# Mutational analysis of an antibody Fv designed against the CLMP1 PB1 domain

The target is the PB1 domain of Arabidopsis thaliana protein CLMP1.

Target sequence: WRPLKFVYDHDIRLGQMPVNCRFKELREIVSSRFPSSKAVLIKYKDNDGDLVTITSTAELKLAESAADCILTKEPDTDKSDSVGMLRLHVVDV

Starting Fv, numbered sequentially along each chain: VH: QITLKESGPTLVKPTQTLTLTCTFSGFSLSTGGVYVSWIRQPPGKALEWLALIDFDDDKGNNPSLKSRLTVTKDTSKNQVVLTMTNMDPVDTATYYCARGRIFRGMGYWGQGTLVTVSS VL: DIQMTQSPSSLSTSVGDRVTITCRASQGIEKELAWYQQKPGKAPKLLIYEASNLKSGVASRFSGSGSGTDFTFTISSLQPEDVATYFCQQMFSYRFTFGQGTKLEIK

Modelled complex:
């Protein structure tokens, strides 16, 4: 499981997704964390600091790869579940 | 060994700004998933969460107090600072800082410091 | 924001009895709930995280269960040293909230 931070309007909610998560499943996780009638976009911050919208499972894989490349890892004696956290921005359409 | 200690004034006057420092050892606030939180407890009453700051410099604030709270960190000094403006006698409480991990709760707490707001 | 309601507010029972405390969230929080014990004049102590996981070094007579909105904390056989106030706390978001607490006493 990969831990998630969802950033929305100065709030951070926490979640988890399977390592092989599809984008449709990610949208369901977002809906459960932000039960609103408003449509939202899911974005990640790329290596240049730009917010990039995720619209497919392939783009979700890019977001995961970007997060894993940026992480400064120290060996975590507990588990690797605190390593590889994916930060996603939830934005109103 | 993880320890935290709150420091700052124990008596403030109404309208003054409270500044509390949490000094900790035995962990780094740069470690993934780690956060430091501030909690208060009026005498004989429930715990009230105030704010947190985490390893990514992400912050959370109690919405009812958000305009009054600022939390900052200095990772090189192992310190987290809470500032709370416009103090009132109802803010009289024991103030705690605590170290937690995402999904794991707040496993290590300071002893707390009693702050009395009185003229 | 997410309100946490504990029940009962206070409880008086005998050594050896089973103790049950409930906590209800105003919205679904999955399993992101912790239980704390606080003795007079002391800082709270984390007992349980993620609804049912016992923190290392915590006695096995303590347990937790539940998910979604309804959570239960249990002491299987009350001991004299368990006299304390117990708090639930949600950690579903970076806007933590505590229950109002349950004061536990021995008759």
């Amino acid at each position: 499981w990969r831990p998630l931070k969802f950033v929305y309007d100065h709030d951070i909610r926490l979640g988890q997704m399977p390592v092989n998560c599809r984008f449709k499943e990610l949208r369901e996780i977002v809906s459960s964390r932000f039960p609103s009638s408003k449509a939202v976009l899911i974005k990640y911050k790329d290596n240049d600091g730009d917010l990039v919208t995720i619209t497919s499972t392939a783009e979700l894989k890019l977001a995961e790869s970007a997060a894993d490349c940026i992480l400064t890892k120290e060996p975590d004696t507990d588990k690797s579940d605190s390593v590889g956290m994916l930060r996603l921005h939830v934005v109103d359409v | 060994q993880i320890t935290l200690k709150e420091s700052g004034p124990t008596l403030v006057k109404p309208t003054q700004t409270l500044t509390l420092t949490c000094t900790f050892s035995g962990f780094s606030l740069s470690t993934g998933g780690v956060y430091v939180s501030w909690i208060r407890q009026p005498p004989g009453k429930a715990l009230e969460w105030l704010a947190l700051i985490d390893f990514d410099d992400d912050k959370g604030n109690n919405p009812s107090l958000k305009s009054r709270l600022t939390v900052t960190k200095d990772t090189s000094k192992n310190q987290v600072v809470l500032t709370m403006t416009n103090m009132d006698p109802v803010d009289t409480a024991t103030y705690y800082c605590a170290r937690g991990r995402i999904f794991r709760g707040m496993g290590y707490w300071g002893q707390g410091t009693l702050v009395t707001v009185s003229s | 924001d997410i309100q946490m309601t504990q029940s009962p507010s206070s409880l008086s029972t005998s050594v050896g009895d089973r103790v049950t405390i409930t906590c209800r969230a105003s919205q679904g929080i999955e399993k992101e709930l912790a239980w704390y014990q606080q003795k007079p004049g002391k800082a709270p102590k984390l007992l349980i995280y993620e609804a049912s996981n016992l923190k290392s070094g915590v006695a096995s007579r303590f347990s937790g269960s539940g998910s979604g909105t309804d959570f239960t904390f249990t002491i299987s056989s009350l001991q004299p040293e368990d006299v304390a106030t117990y708090f639930c706390q949600q950690m579903f978001s970076y806007r933590f909230t505590f229950g109002q607490g349950t004061k536990l006493e021995i008759k």

All structures, and all effects of mutations on binding, are computed rather than measured.

## Variant 1

VH D58Y, VH F103V and VL R95N together are expected to reduce affinity greatly. In the starting design, VH Asp58 forms salt bridges with target Lys5 and Arg87, VH Phe103 lies against target Pro3 and Leu14 to Gln16, and VL Arg95 pairs with target Asp11. The variant cannot be placed reliably on the target. Removing two charges and shrinking a hydrophobic side chain may explain this, although their effects cannot be separated. The starting design is retained.

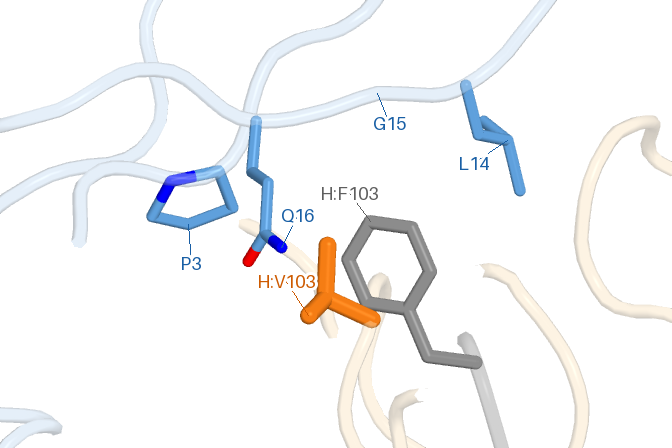
VH F103V is shown with the old side chain in gray, the new one in orange, and target Pro3, Leu14, Gly15 and Gln16 in blue. Throughout, dashed lines are the polar contacts of just the one model drawn; some don't hold up in repeat predictions, and the text doesn't count them.

## Variant 2

With VH F55Y and VL Y94S, the Fv comes out far behind the starting design in the prediction. VH Phe55 originally touches target Met85, while VL Tyr94 covers target Ile12 and Leu14 and shares a backbone hydrogen bond with Ile12. No dependable binding mode emerges for the variant. Serine is probably too small to replace the tyrosine packing, but the hydroxyl added at VH position 55 could also contribute.

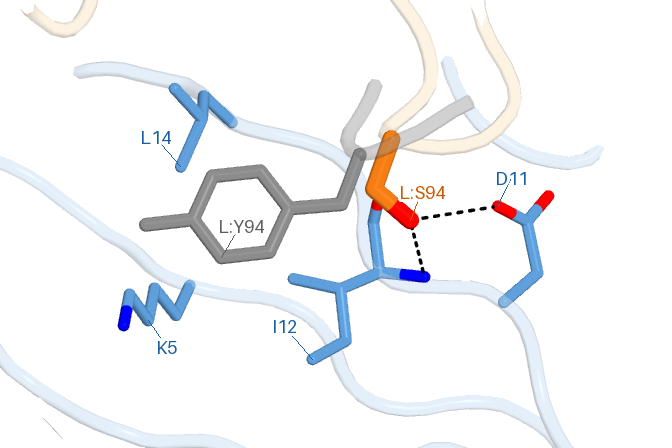
VL Y94S is shown with target Lys5, Asp11, Ile12 and Leu14.

## Variant 3

VL M91N and VL S93T leave predicted affinity essentially unchanged and are not carried forward. VL residue 91 only grazes target Leu14 in either form, and VL Thr93 rests against target Arg13 as the similar serine does. The Fv shifts, and VH Ser30 gains a hydrogen bond to target Asp76, with no evident net benefit.

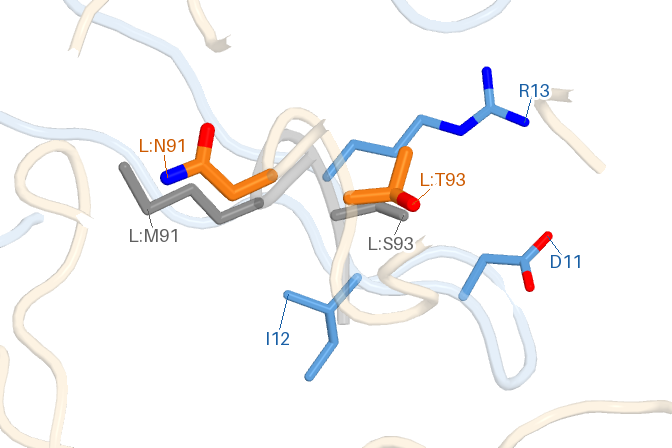
VL S93T and M91N appear with target Asp11, Ile12 and Arg13.

## Variant 4

The combination of VH D54M and VH R101H is computed to be strongly unfavorable. Methionine cannot reproduce the salt bridge from VH Asp54 to target Lys5, whereas VH Arg101 has only marginal contact with target Asp76 and Asp78. The lost carboxylate is therefore the likelier cause, though the new complex is too uncertain to interpret.

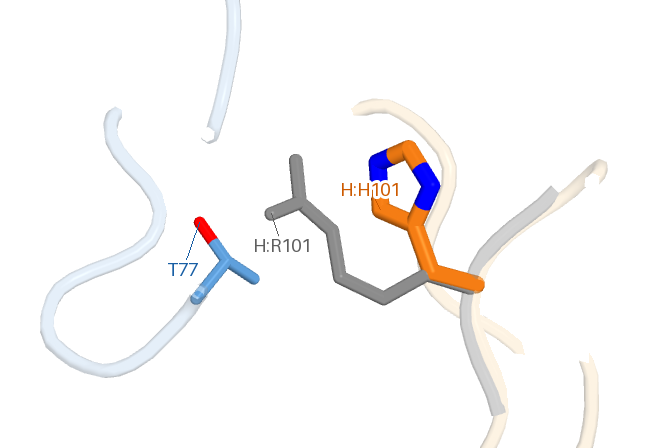
VH R101H is shown with target Thr77, with the previous Fv superimposed on the new pose.

## Variant 5

VH G32Y, VL E30D and VL F92I are expected to enhance affinity greatly, making this the best design so far. VH Gly32 has no stable target contact, but tyrosine reaches target Met85, packing against it and hydrogen bonding to its backbone. The shorter VL Asp30 preserves the salt bridge to target Arg33.

VL Ile92 keeps the backbone hydrogen bond to target Leu14 and the contact with Arg33, and adds packing against Leu14. Elsewhere, VL Gln27 meets target Pro35. Better coverage of nonpolar surface plausibly underlies the gain, which cannot be assigned to one mutation.

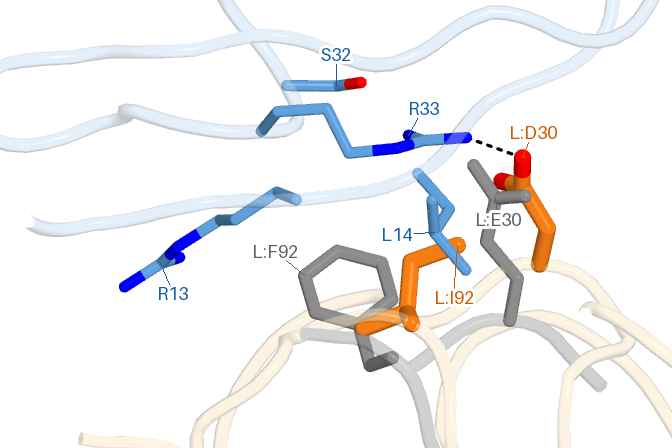
VL F92I and E30D are shown with target Arg13, Leu14, Ser32 and Arg33.

## Variant 6

Adding VL I92W and VL R95N puts the design behind variant 5 in the prediction. VL Trp92 retains the backbone hydrogen bond to target Leu14, but its packing moves from Leu14 to Arg13, suggesting that the bulky ring fits differently. VL Asn95 loses the contact that arginine makes with target Asp11. Contacts with target Gln16 and Pro35 also disappear, and new packing by VH Tyr32 and Phe55 apparently does not compensate.

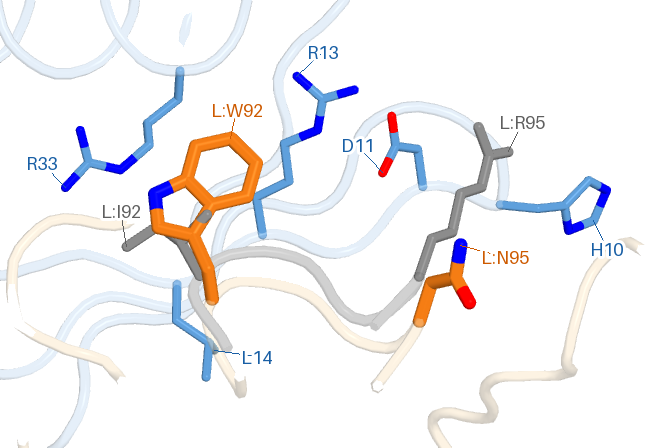
VL I92W and R95N appear with target His10, Asp11, Arg13, Leu14 and Arg33.

## Variant 7

VH T31N, VH R104A and VL S93D are computed to be slightly unfavorable relative to variant 5. VH Asn31 gains a hydrogen bond to target Glu74, while VH Ala104 gives up a salt bridge to target Asp78. VL Asp93 lies against target Arg13, as serine does, without forming a salt bridge. Packing increases around VH Tyr32 and Phe103, but VL loses contacts with target Asp11, Leu14 and Pro35, so no single cause stands out.

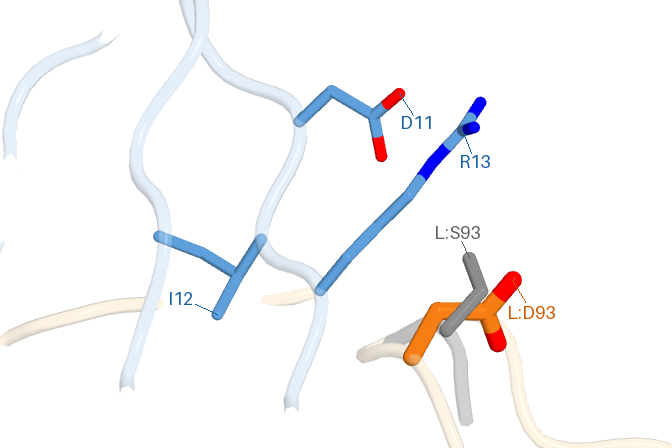
VL S93D is shown with target Asp11, Ile12 and Arg13.

## Variant 8

The variant carrying VH S30Q, VH D58Y and VL Q27D comes out far behind variant 5 in the prediction. VH Tyr58 still contacts target Lys5 and Ile12 and adds Val7, but forfeits the salt bridges to Lys5 and Arg87. VL Asp27 largely withdraws from target Pro35, and VH Gln30 merely brushes target Asp76. As in variant 1, a large predicted loss accompanies D58Y, suggesting that aromatic packing cannot substitute for charge here.

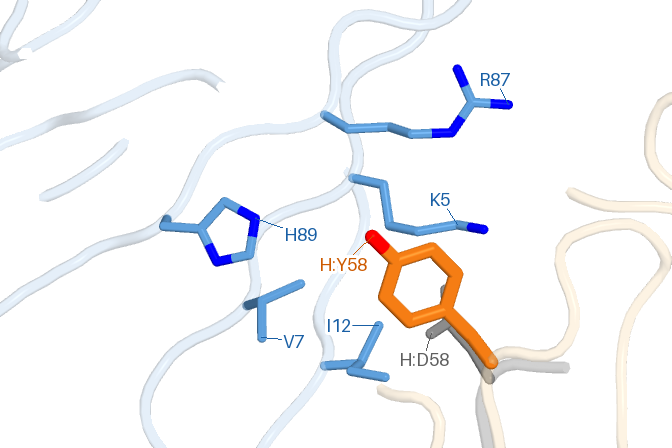
VH D58Y is shown with target Lys5, Val7, Ile12, Arg87 and His89.

## Variant 9

VH T31S, D56E and R104Q are expected to enhance affinity slightly and join the best design so far. VH Glu56 keeps the salt bridge to target Lys5 and adds one to Arg87, presumably through its longer reach. VH Ser31 and Gln104 make no persistent target contact. The salt bridge from VH Arg104 to target Asp78 thus appears dispensable in this combination.

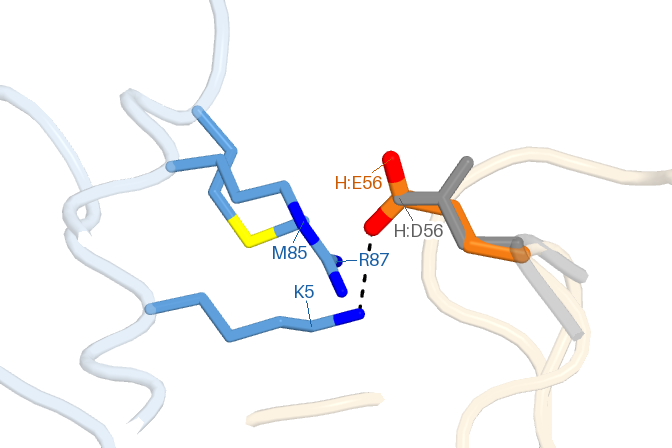
VH D56E appears with target Lys5, Met85 and Arg87.

## Variant 10

Introduced into variant 9, VH G60S and VL M91N are computed to be favorable, and the result becomes the best design so far. VH residue 60 lacks a stable target contact before and after, and VL residue 91 stays at the fringe of target Leu14. The contacts do not explain the gain. M91N also occurs in the neutral variant 3, but the different background and partner mutation prevent crediting G60S alone.

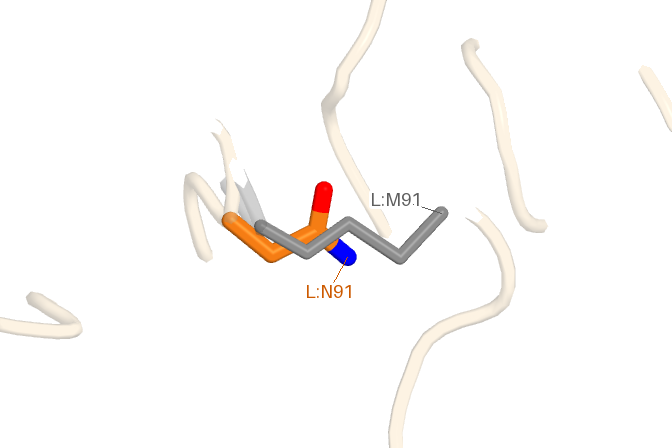
VL M91N is shown with no target residue near enough to draw.

## Variant 11

VH F103Y with VL D30W is expected to reduce affinity sharply relative to variant 10. VH Tyr103 keeps contact with target Leu14 and Gln16 and hydrogen bonds to the Gly15 backbone, but leaves Pro3. VL Trp30 replaces the salt bridge to target Arg33 with a glancing contact, and VL Gln27 loses its hydrogen bond to the Arg33 backbone. Disengagement from Arg33 is a plausible cause, though the more polar ring at VH position 103 may share responsibility.

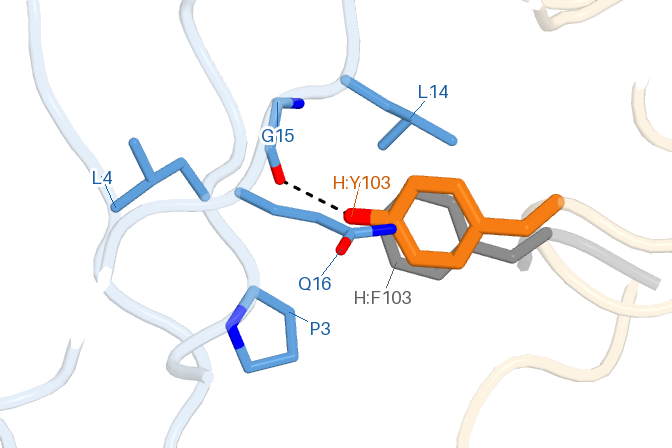
VH F103Y is shown with target Pro3, Leu4, Leu14, Gly15 and Gln16.

## Variant 12

With VH Y32M, VH I102F and VL R95T, the design comes out behind variant 10 in the prediction. VH Met32 settles against target Gly84 and Met85, replacing a tyrosine that by now only skims the target. VH Phe102 adds target Lys5 and Met85 to the existing Leu14 contact. However, VL Thr95 no longer reaches target Asp11, and VL Gln27 loses its contacts with target Arg33 and Pro35. The extra bulk in VH may come at the expense of the fit of VL.

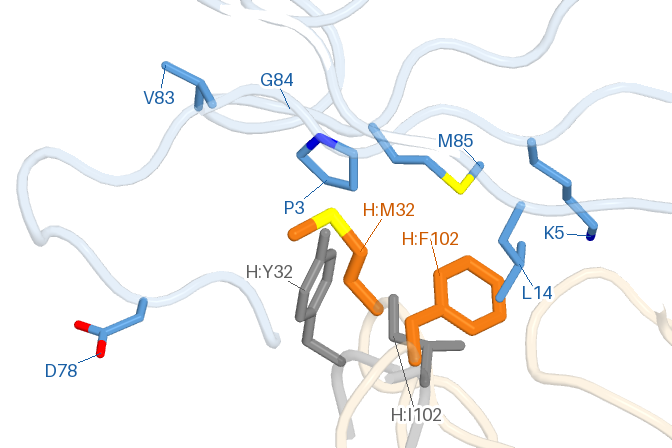
VH I102F and Y32M appear with target residues including Pro3, Lys5, Leu14, Gly84 and Met85.

## Variant 13

VL N91L and VL R95I are computed to be roughly neutral, so variant 10 is retained. VL Leu91, like asparagine, scarcely meets target Leu14. VL Ile95 loses the contact with target Asp11, while VH Tyr32 and Phe55 gain packing against target Met85. The Asp11 contact therefore seems either minor or replaceable, and its loss alone is unlikely to explain variants 6 and 12.

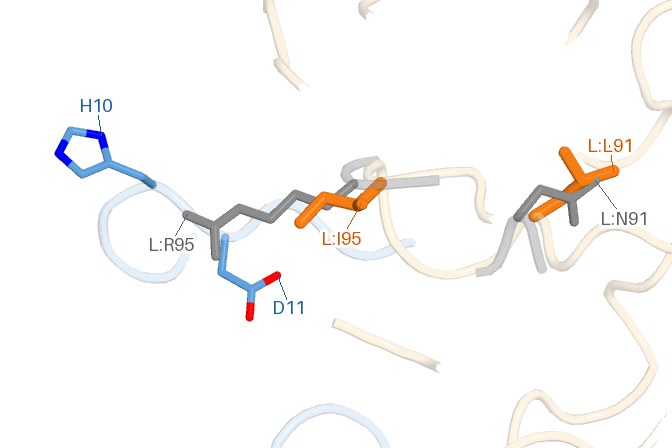
VL R95I and N91L are shown with target His10 and Asp11.

## Variant 14

VH Y32I, D54Y and D58M leave the Fv far behind variant 10 in the prediction. Beforehand, VH Tyr32 touches the target only lightly, whereas VH Asp54 and Asp58 both pair with target Lys5, and Asp58 also with Arg87. The variant has no trustworthy modelled placement, most plausibly because two acids facing this basic patch are removed at once.

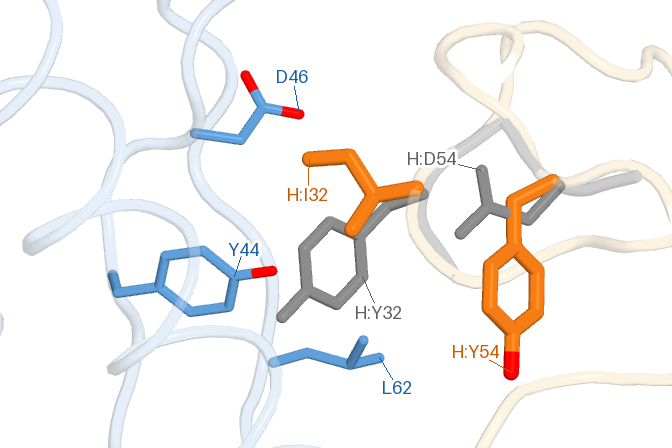
VH Y32I and D54Y are shown with target Tyr44, Asp46 and Leu62, with the previous Fv superimposed on the new pose.

## Final design and target preferences

Variant 10 is the best design overall and comes out far ahead of the start in the prediction, with an interface modelled at moderate confidence. It carries VH T31S, G32Y, D56E, G60S and R104Q, and VL E30D, M91N and F92I.

Final Fv: VH: QITLKESGPTLVKPTQTLTLTCTFSGFSLSSYGVYVSWIRQPPGKALEWLALIDFEDDKSNNPSLKSRLTVTKDTSKNQVVLTMTNMDPVDTATYYCARGRIFQGMGYWGQGTLVTVSS VL: DIQMTQSPSSLSTSVGDRVTITCRASQGIDKELAWYQQKPGKAPKLLIYEASNLKSGVASRFSGSGSGTDFTFTISSLQPEDVATYFCQQNISYRFTFGQGTKLEIK

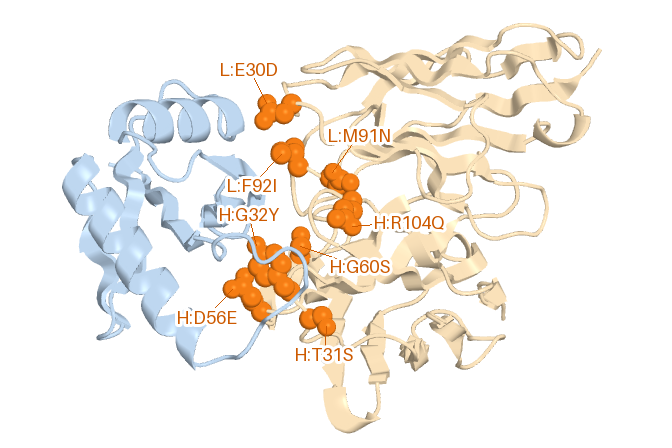
The final complex is shown with the target in pale blue, the Fv in pale orange, and side chains that differ from the start as orange spheres.

The predictions favor acidic side chains opposite the target's basic sites. VH Asp54, Glu56 and Asp58 converge on target Lys5, with only Asp58 also pairing with Arg87 in the final model. VL Asp30 pairs with target Arg33, whose backbone is hydrogen bonded by VL Gln27.

They also favor hydrophobic coverage of target Ile12, Leu14 and Pro3, supplied by VH Ile102 and Phe103 and VL Ile92 and Tyr94. These two VL residues additionally form backbone hydrogen bonds with the target strand. VH Tyr32 belongs to the most favorable set of mutations, although its final contacts are faint, and VL position 91 appears tolerant.

The changes to avoid, all tested only in combinations, are neutral replacements for the acids at VH 54, VH 58 or VL 30, smaller residues at VH 103 or VL 94, and tyrosine at VH 103. Tryptophan at VL 92 and phenylalanine at VH 102 accompany more moderate predicted losses.